# Fitting a nanobody to Listeria hemin/hemoglobin-binding protein 1

The target is hemin/hemoglobin-binding protein 1 from Listeria monocytogenes serovar 1/2a: ALKDGTYSVDYTVIQGDSDSASMANDYFDKPATVTVNGGKSTVSLQVNHSKWITGLWVEGNAVSVTSKNASSDTRKVSFPVSTLSNPVNAKIKVDIDDDDLNYHHEYQIKLRFDEGSAKALAGAVKSSDNNTTTPATKSDSSNKVTNPKSSDSSQMFLYGIIFVATGAGLILLKRRAIFK

The starting binder is a 124-residue nanobody: QVQLVESGGGLVQAGGSLRLSCAASGFPVSKRAMGWYRQAPGKQRELVAAISIGGSTYYGDSVKGRFTISRGNAKNTVYLQMNSLSVEDTAVYYCARLSNPFFDPPDTSYTDYWGQGTQVTVSS

Backbone model:
């Protein structure tokens, strides 16, 4: 379990009834920010195509919207999660009325966090309660996340690193292996 | 008027490769989820691959690792690269525009336009 602190954590949106990625995954920007305080985790993340995604509930509770940007059609949301080590149940509502696309649907998804990708963010120490002594302590944040979170954009380059590893069986890369 | 025109099918030896193309007109392929389906004689049409508006891809289990869907937005075309073909891949392959860009997994009830199909025959 992560110590108290704020972390960048990779994640994937997967189908409600399977471990395969959902088509909804495109609309959730990575990584997420996770704040752990007193053993409780709160996730913050950005959704793109915000006007299409008209509802999001995580573990039964509507997410809180913490900011919006109309010019980029994005919004940031925040929500608690009960665990980072297993997929978290969620529900998404999608409403699109663009041109000849008329799509309205509400369905189950899960959020699968990669807890091993957690990378502590500088300056993210919470000190709320140790007023008596500054908690200075450390307990921190200095989790050495072994993975470079490479919060870089991911994708256009196959940063294979990015998904490829997880899709080993899939891959494009694997297709190369097969192709030989 | 939406049209989807497949090309690139043909006869190929087992172990070989083919690349199918689906030229679209009447809409930009970048704004719709697109898919490839196939139908072997006597069987139901089945999803082979799909690509979401945002570029995420989905593959049927029997083709994972061997087939790759992609799109070329400048040519308004969707592609299916098929490698390591076997006789079980023999079918008519159809390009499809999906009416449901978020339903997981896509199925044929969420396809609003089909191409005419291109035959792929794999000989042993």
């Amino acid at each position: 379990a992560l110590k108290d602190g704020t972390y960048s954590v990779d994640y994937t949106v997967i189908q409600g009834d399977s471990d395969s990625a959902s088509m909804a995954n495109d609309y959730f920007d990575k990584p997420a920010t996770v704040t752990v305080n007193g053993g409780k985790s709160t996730v913050s993340l950005q959704v793109n195509h915000s006007k299409w995604i008209t509802g999001l509930w995580v573990e039964g509770n509507a997410v809180s919207v913490t900011s919006k940007n109309a010019s980029s059609d994005t919004r940031k949301v925040s929500f608690p999660v009960s665990t980072l080590s297993n997929p978290v149940n969620a529900k998404i509502k999608v409403d699109i009325d663009d041109d000849d696309l008329n799509y309205h649907h509400e369905y189950q998804i899960k959020l699968r966090f990669d807890e091993g990708s957690a990378k502590a963010l500088a300056g993210a120490v919470k000190s709320s309660d140790n007023n008596t002594t500054t908690p200075a302590t450390k307990s921190d944040s200095s989790n050495k996340v072994t993975n470079p979170k490479s919060s870089d954009s991911s994708q256009m380059f196959l940063y294979g690193i990015i998904f490829v590893a997880t899709g080993a069986g899939l891959i494009l890369l694997k297709r190369r292996a097969i192709f030989k | 008027q939406v049209q989807l025109v497949e090309s690139g099918g043909g006869l190929v030896q087992a172990g070989g490769s083919l690349r199918l193309s689906c030229a679209a007109s009447g809409f930009p392929v970048s704004k719709r989820a697109m898919g490839w389906y196939r139908q072997a004689p006597g069987k139901q049409r089945e999803l082979v691959a799909a690509i979401s508006i945002g570029g995420s891809t989905y593959y049927g289990d029997s083709v994972k690792g061997r087939f790759t869907i992609s799109r070329g937005n400048a040519k308004n075309t969707v592609y299916l690269q098929m490698n390591s073909l076997s006789v079980e891949d023999t079918a008519v392959y159809y390009c499809a525009r999906l009416s449901n860009p978020f339903f997981d997994p896509p199925d044929t009830s969420y396809t609003d336009y089909w191409g005419q199909g291109t035959q792929v025959t794999v000989s042993s």

The site on the target combines helical residues, including Met23, Asp26, Tyr27 and Trp52, with strands carrying Val94, Leu101, Tyr103 and Tyr107. Loops add Ser22, His49 and Asp100. Numbering is sequential along each chain and follows no antibody scheme. All structures and outcomes here are computed, and none has been confirmed by experiment.

## Trial 1: CDR1

With Pro28Thr, the nanobody is predicted to bind slightly worse than the start, which remains the running best. Neither is placed reliably on the target, so contacts cannot explain the difference.

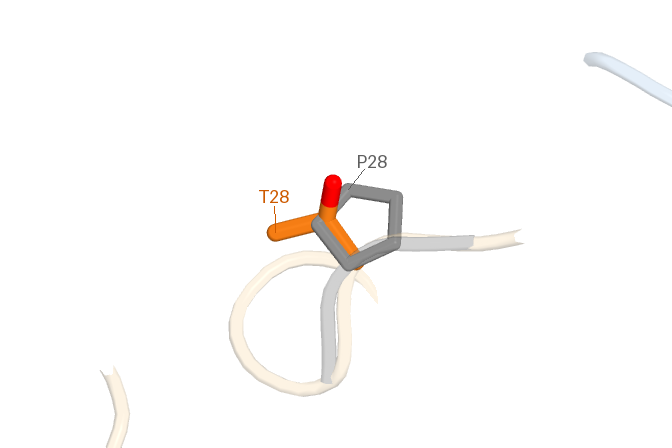
Pro28Thr is overlaid with no target residue nearby; close-ups show old side chains gray, new ones orange and target residues blue. In every panel, a dashed line is a polar contact in that particular model; a bond that most other predictions lack is treated as absent in the text.

## Trial 2: All three CDRs

Lys31Ser, Ala33Met, Gly54Leu and Phe103Ser give a slightly better predicted binder, the new running best. A defined pose emerges: Leu54 lies against target Asp26, Tyr27 and His49, Met33 against target Met23, and Ser103 against target Tyr107. Binder Ser31 has no consistent partner. Added hydrophobic surface plausibly helps, though no replacement can be credited individually.

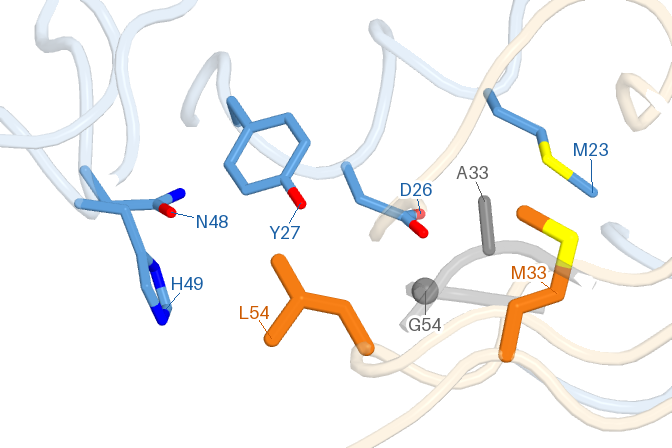
Gly54Leu and Ala33Met with target Met23, Asp26, Tyr27 and His49.

## Trial 3: CDR2

Ser56Tyr weakens predicted binding and is dropped. Serine hydrogen-bonds to target Asp26 through both backbone and hydroxyl, whereas tyrosine leaves the pose uncertain. The ring is probably too bulky for that close arrangement.

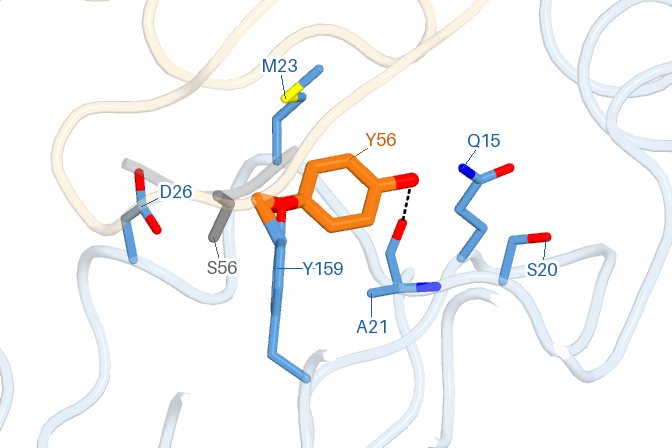
Ser56Tyr with target Ala21, Met23 and Asp26.

## Trial 4: CDR2

Tyr58Lys leaves predicted binding about the same and is not kept. Tyrosine grazes target Met23 and Val164; lysine rests on Met23 and hydrogen-bonds to the target's Ala21 backbone. The pose moves, and contacts lost at target Tyr103 and Tyr107 may offset the gains.

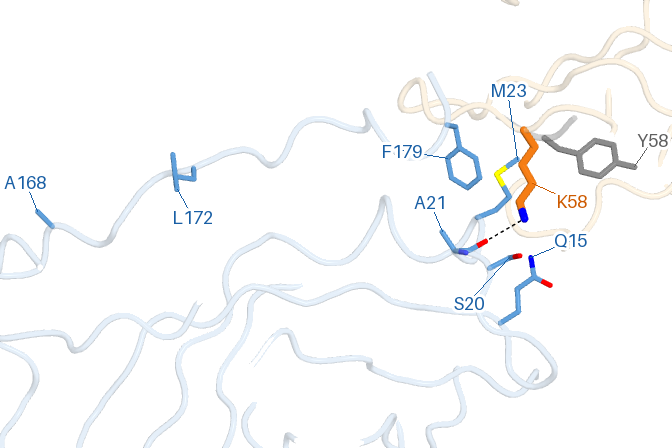
Tyr58Lys with target Ala21 and Met23.

## Trial 5: CDR3

Predicted binding is essentially unchanged by Asp107Val, so the running best stands. Aspartate has no steady partner and valine only brushes target Val164, suggesting a peripheral position, although the pose shifts.

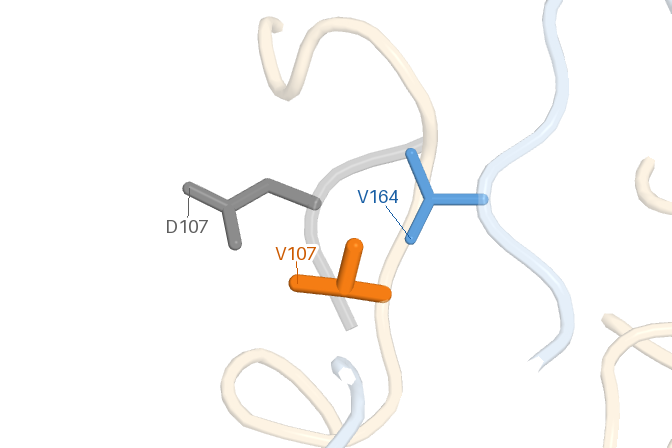
Asp107Val overlaid beside target Val164.

## Trial 6: CDR1 and CDR3

Arg32Tyr, Asn100Pro, Asp107Ser and Thr108Pro make a poorer predicted binder, which is discarded. In the running best, Arg32 forms a salt bridge with target Asp100 and Asn100 touches target Tyr103. The variant has no reliable placement, perhaps because two more prolines overconstrain CDR3.

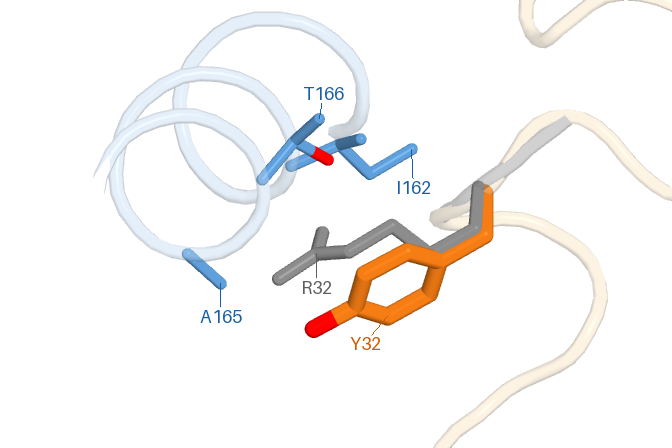
Arg32Tyr overlaid near target Ile162, Ala165 and Thr166.

## Trial 7: CDR2 and CDR3

With Leu54His, Tyr59Met and Ser109Phe, predicted binding is weaker, and none is retained. The pose that sets Leu54 against target Tyr27 and Tyr59 against target Val164 becomes uncertain. Polar histidine may substitute poorly for leucine, but its effect is not isolated.

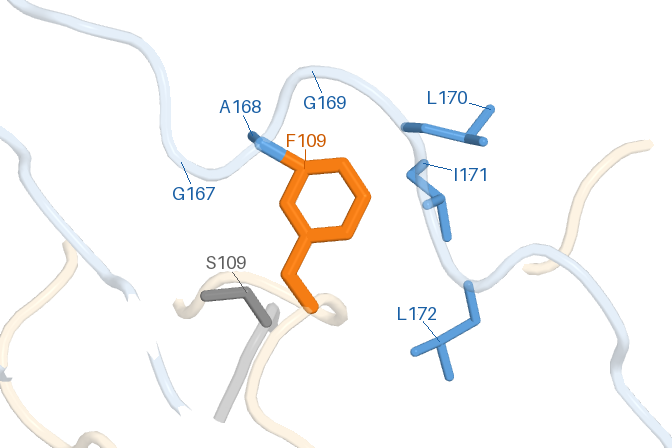
Ser109Phe overlaid near target Gly167 through Leu172.

## Trial 8: All three CDRs

The design carrying Arg32Tyr, Ser52Ala and Asn100Ala is predicted to bind better and becomes the running best. Ala52 and Ala100 preserve packing on target Met23 and Tyr103, respectively, while Tyr32 gives up the salt bridge and skims target Arg176. In the adjusted pose, Pro28 reaches target Phe179 and Tyr110 reaches target Leu101. The alanines may spare the cost of burying polar groups, though the three effects cannot be separated.

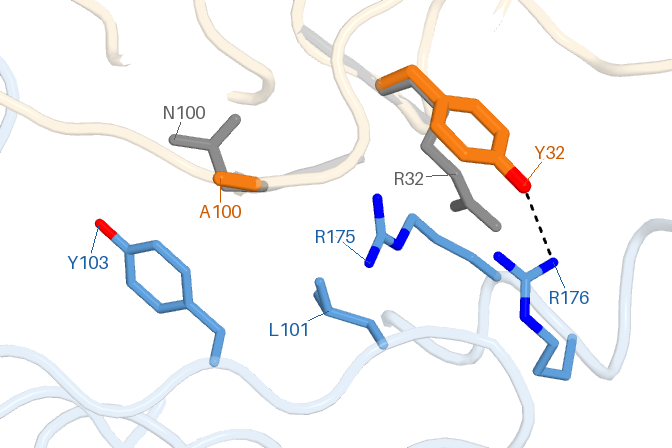
Asn100Ala and Arg32Tyr overlaid with target Leu101, Tyr103, Arg175 and Arg176.

## Trial 9: CDR2 and CDR3

Leu54Ala, Ser56Tyr and Tyr110Leu yield a far poorer predicted binder and are rejected. They alter the residues meeting target Tyr27, Asp26 and Tyr103, respectively, and no dependable pose remains. Ser56Tyr is already unfavorable alone, and shrinking two packing side chains may compound it.

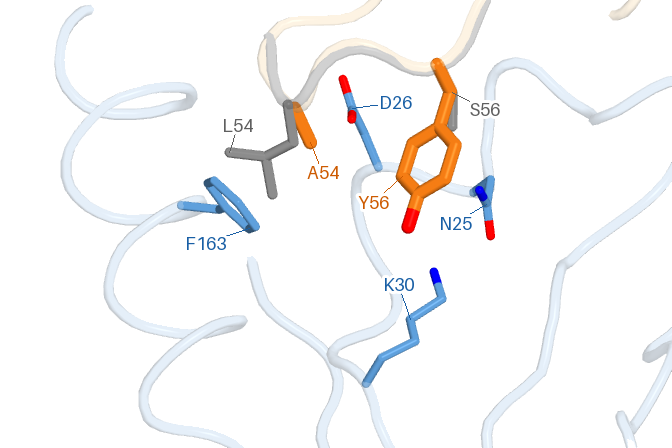
Leu54Ala and Ser56Tyr overlaid near target Asn25, Asp26 and Lys30.

## Trial 10: All three CDRs

After Pro28Thr, Met33Ala, Leu54Gly and Ser103Phe, predicted binding is far weaker, so the running best stays. The last three restore starting residues at positions contacting target Met23, Tyr27 and Tyr107. Placement is again uncertain, suggesting that these contacts collectively hold the nanobody in position.

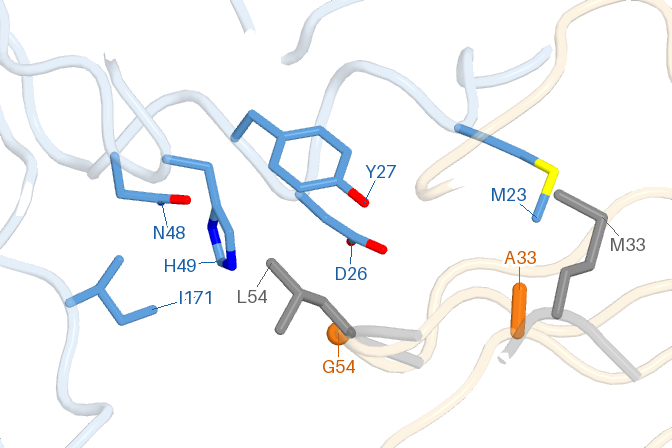
Leu54Gly and Met33Ala with target Met23, Asp26, Tyr27 and His49.

## Trial 11: CDR3

The Phe102Trp variant is predicted to bind about equally well and is not adopted. Both rings nestle among target Met23, Ala24, Tyr27, Val94 and Tyr107. Tryptophan exchanges target Ile53 for Ile92 and loses a backbone hydrogen bond to Tyr107. This hydrophobic pocket apparently accepts a larger aromatic without rewarding it.

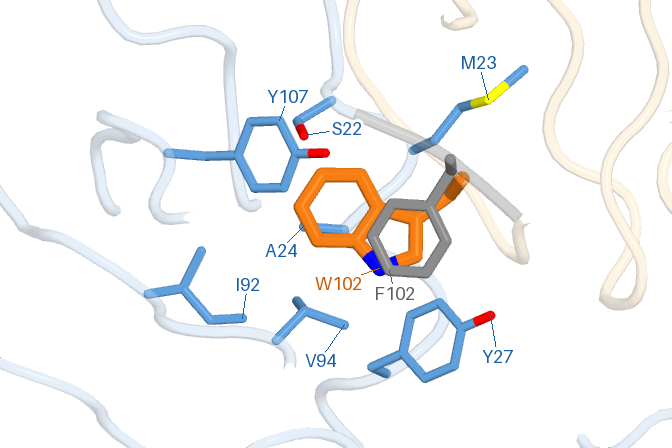
Phe102Trp among target Met23, Tyr27, Ile92, Val94 and Tyr107.

## Trial 12: CDR1 and CDR3

Pro28Thr, Ser31Lys and Tyr110Asp make little difference to predicted binding and are set aside. Tyr110 lies on target Leu101 and Tyr103 and hydrogen-bonds to target His105; in a shifted pose, aspartate instead forms a possibly compensating salt bridge with target Arg175. Thr28 loses target Phe179, and Lys31 scarcely reaches target Leu101.

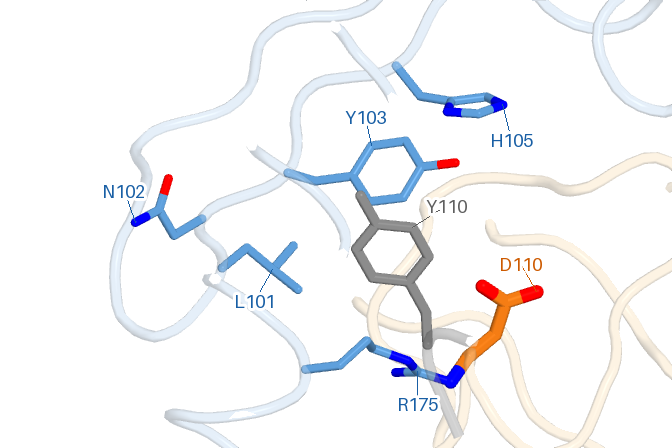
Tyr110Asp with target Leu101, Tyr103, His105 and Arg175.

## Trial 13: CDR2

Ser56His produces a far poorer predicted binder, so serine stays. Serine fits against target Met23 while hydrogen-bonding to target Asp26; histidine gives no trustworthy pose. As with tyrosine, hydrogen-bonding ability seems unable to make up for bulk.

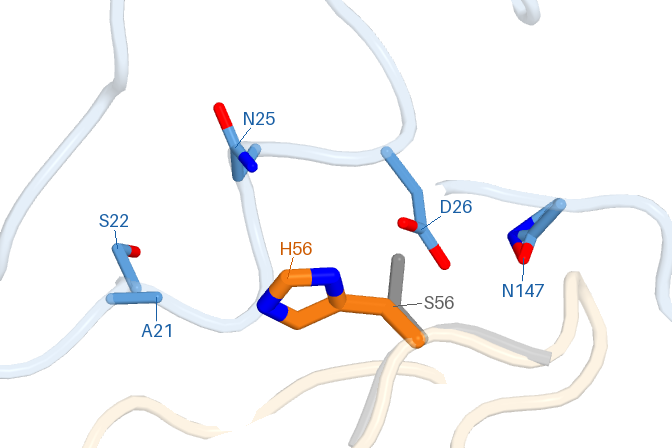
Ser56His overlaid near target Ser22, Asn25 and Asp26.

## Trial 14: CDR2 and CDR3

Combining Ile53Phe, Ser103Leu, Asp104Leu and Asp107His makes predicted binding much weaker, and the set is dropped. Binder Asp104 hydrogen-bonds to target Ser22 and the Met23 backbone, which a leucine side chain cannot do. That could explain the unresolved pose, as could added bulk beside target Trp52 or Tyr107.

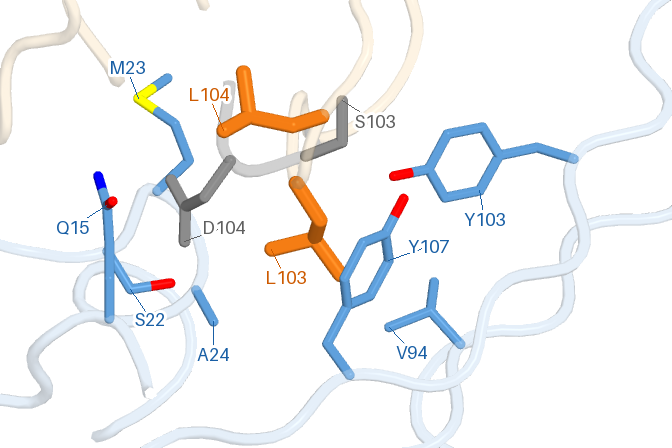
Ser103Leu and Asp104Leu with target Gln15, Ser22, Met23 and Tyr107.

## Trial 15: All three CDRs

With Tyr32Asp, Ser56Arg and Ala100Ile, the nanobody is predicted to bind far worse, and nothing carries forward. Its placement becomes unreliable. Arginine probably disrupts serine's close fit to target Asp26 despite its complementary charge, though isoleucine might also crowd target Tyr103.

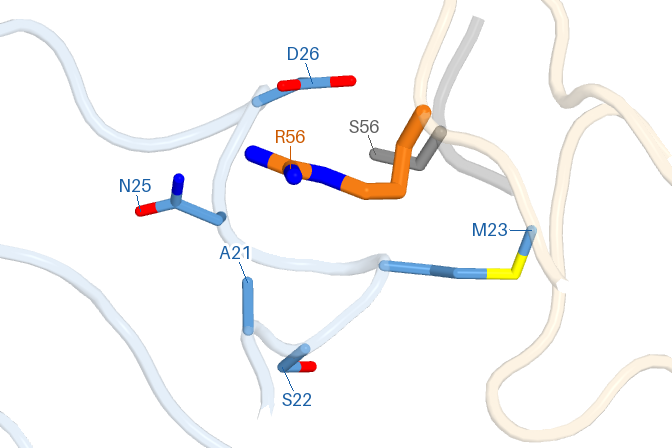
Ser56Arg with target Met23, Asn25 and Asp26.

## Trial 16: CDR2 and CDR3

Ser56Arg, Thr57Tyr, Ser99Glu and Phe102Lys greatly weaken predicted binding and are discarded. No convincing pose survives. Binder Thr57 and Ser99 make only glancing contacts, so the likelier causes are losing serine beside target Asp26 and putting charged lysine where phenylalanine fills the hydrophobic pocket.

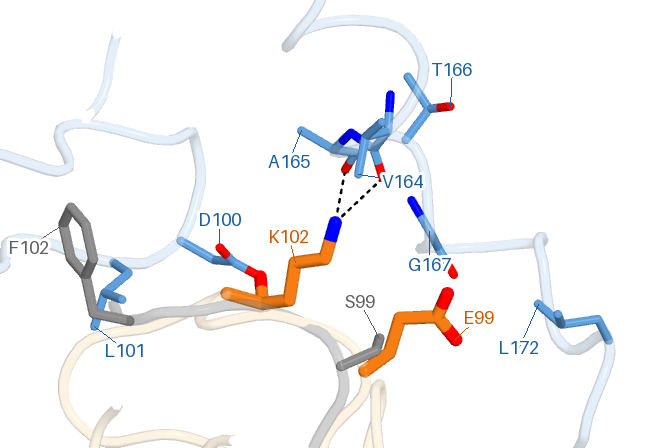
Phe102Lys and Ser99Glu overlaid near target Asp100, Leu101 and Val164.

## Trial 17: CDR3

The Ser99Tyr variant is a poorer predicted binder and is not kept. Tyrosine presses on target Leu101, which serine merely grazes, but the nanobody moves: Pro101 leaves target Trp52 and Phe102 leaves target Ile53. The local gain seems to cost neighboring contacts.

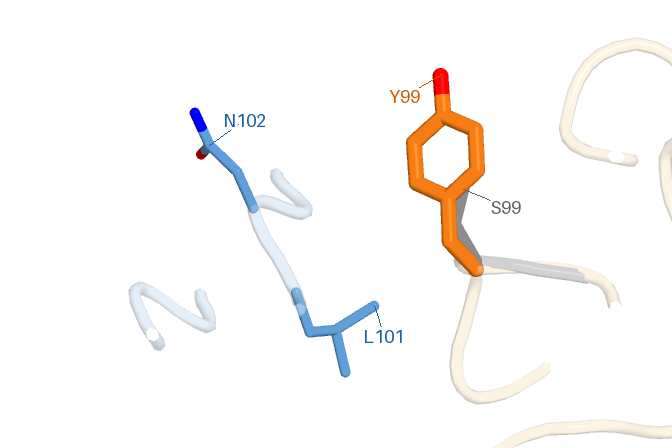
Ser99Tyr overlaid beside target Leu101 and Asn102.

## Trial 18: CDR2

Ile53Ala strengthens predicted binding and joins the running best. Isoleucine contacts target Trp52 and Leu173, whereas alanine has no lasting partner, so local packing does not explain the result. The smaller residue may let the nanobody reseat: Tyr32 now meets target Asp100 and Leu101, and binder Arg97 forms a salt bridge with that aspartate.

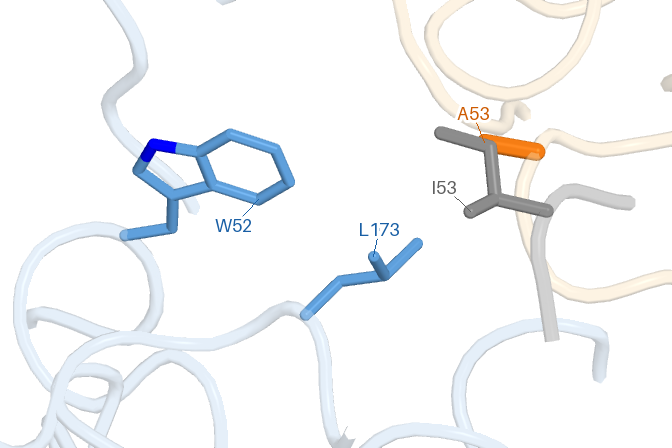
Ile53Ala with target Trp52 and Leu173.

## Trial 19: CDR3

With Tyr110Gln, predicted binding is far weaker, and tyrosine is retained. Its ring rests on target Tyr103, while glutamine finds no stable contact. The pose changes, separating Tyr32 from target Asp100 and Leu101, and Met33 from target Met23. The ring probably steadies this orientation; the earlier tolerance of aspartate comes in a different background, with an alternative salt bridge.

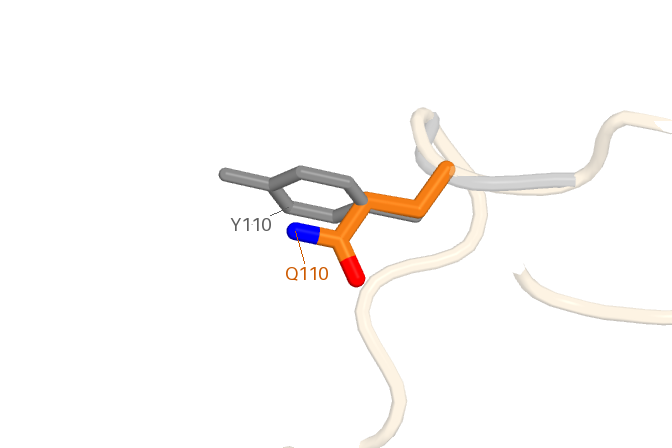
Tyr110Gln overlaid, with no target residue close enough to draw.

## The final design

The overall best comes from trial 18: QVQLVESGGGLVQAGGSLRLSCAASGFPVSSYMMGWYRQAPGKQRELVAAIAALGSTYYGDSVKGRFTISRGNAKNTVYLQMNSLSVEDTAVYYCARLSAPFSDPPDTSYTDYWGQGTQVTVSS

It carries Lys31Ser, Arg32Tyr, Ala33Met, Ser52Ala, Ile53Ala, Gly54Leu, Asn100Ala and Phe103Ser. It is predicted to bind far better than the start, with moderate confidence in the modelled interface.

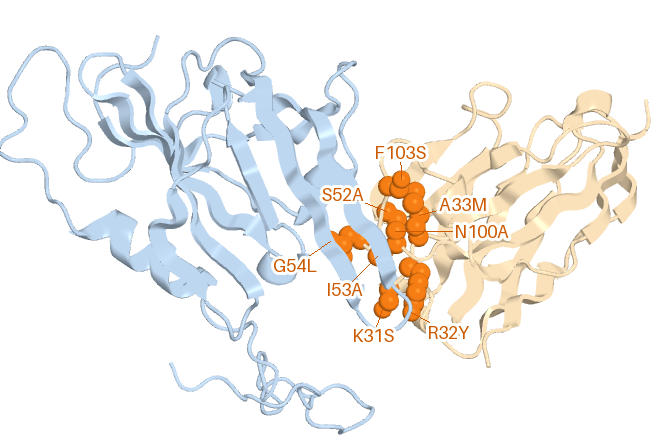
The final complex, with the target pale blue, the binder pale orange and replaced side chains as orange spheres.

## What this target wants

The predictions favor an aromatic residue at binder position 102, phenylalanine or tryptophan, in the pocket lined by target Met23, Ala24, Tyr27, Val94 and Tyr107. Around it, Pro101 covers target Trp52, Ile96 and Leu101, and Ala100, Ser103 and the Tyr110 ring meet target Tyr103. Hydrophobic Met33 and Leu54 extend the packing onto target Met23 and Tyr27.

The favored polar contacts join small Ser56 to target Asp26, Asp104 to target Gln15, Ser22 and the Met23 backbone, and Arg97 to target Asp100. Alanine is preferred to isoleucine at binder position 53, even though it touches less.

Single replacements argue most clearly against bulky rings at binder position 56, tyrosine at 99 and glutamine at 110. Combined replacements suggest, less firmly, that the predictions also disfavor trimming Met33 or Leu54, placing a charge at 102 and making 104 hydrophobic.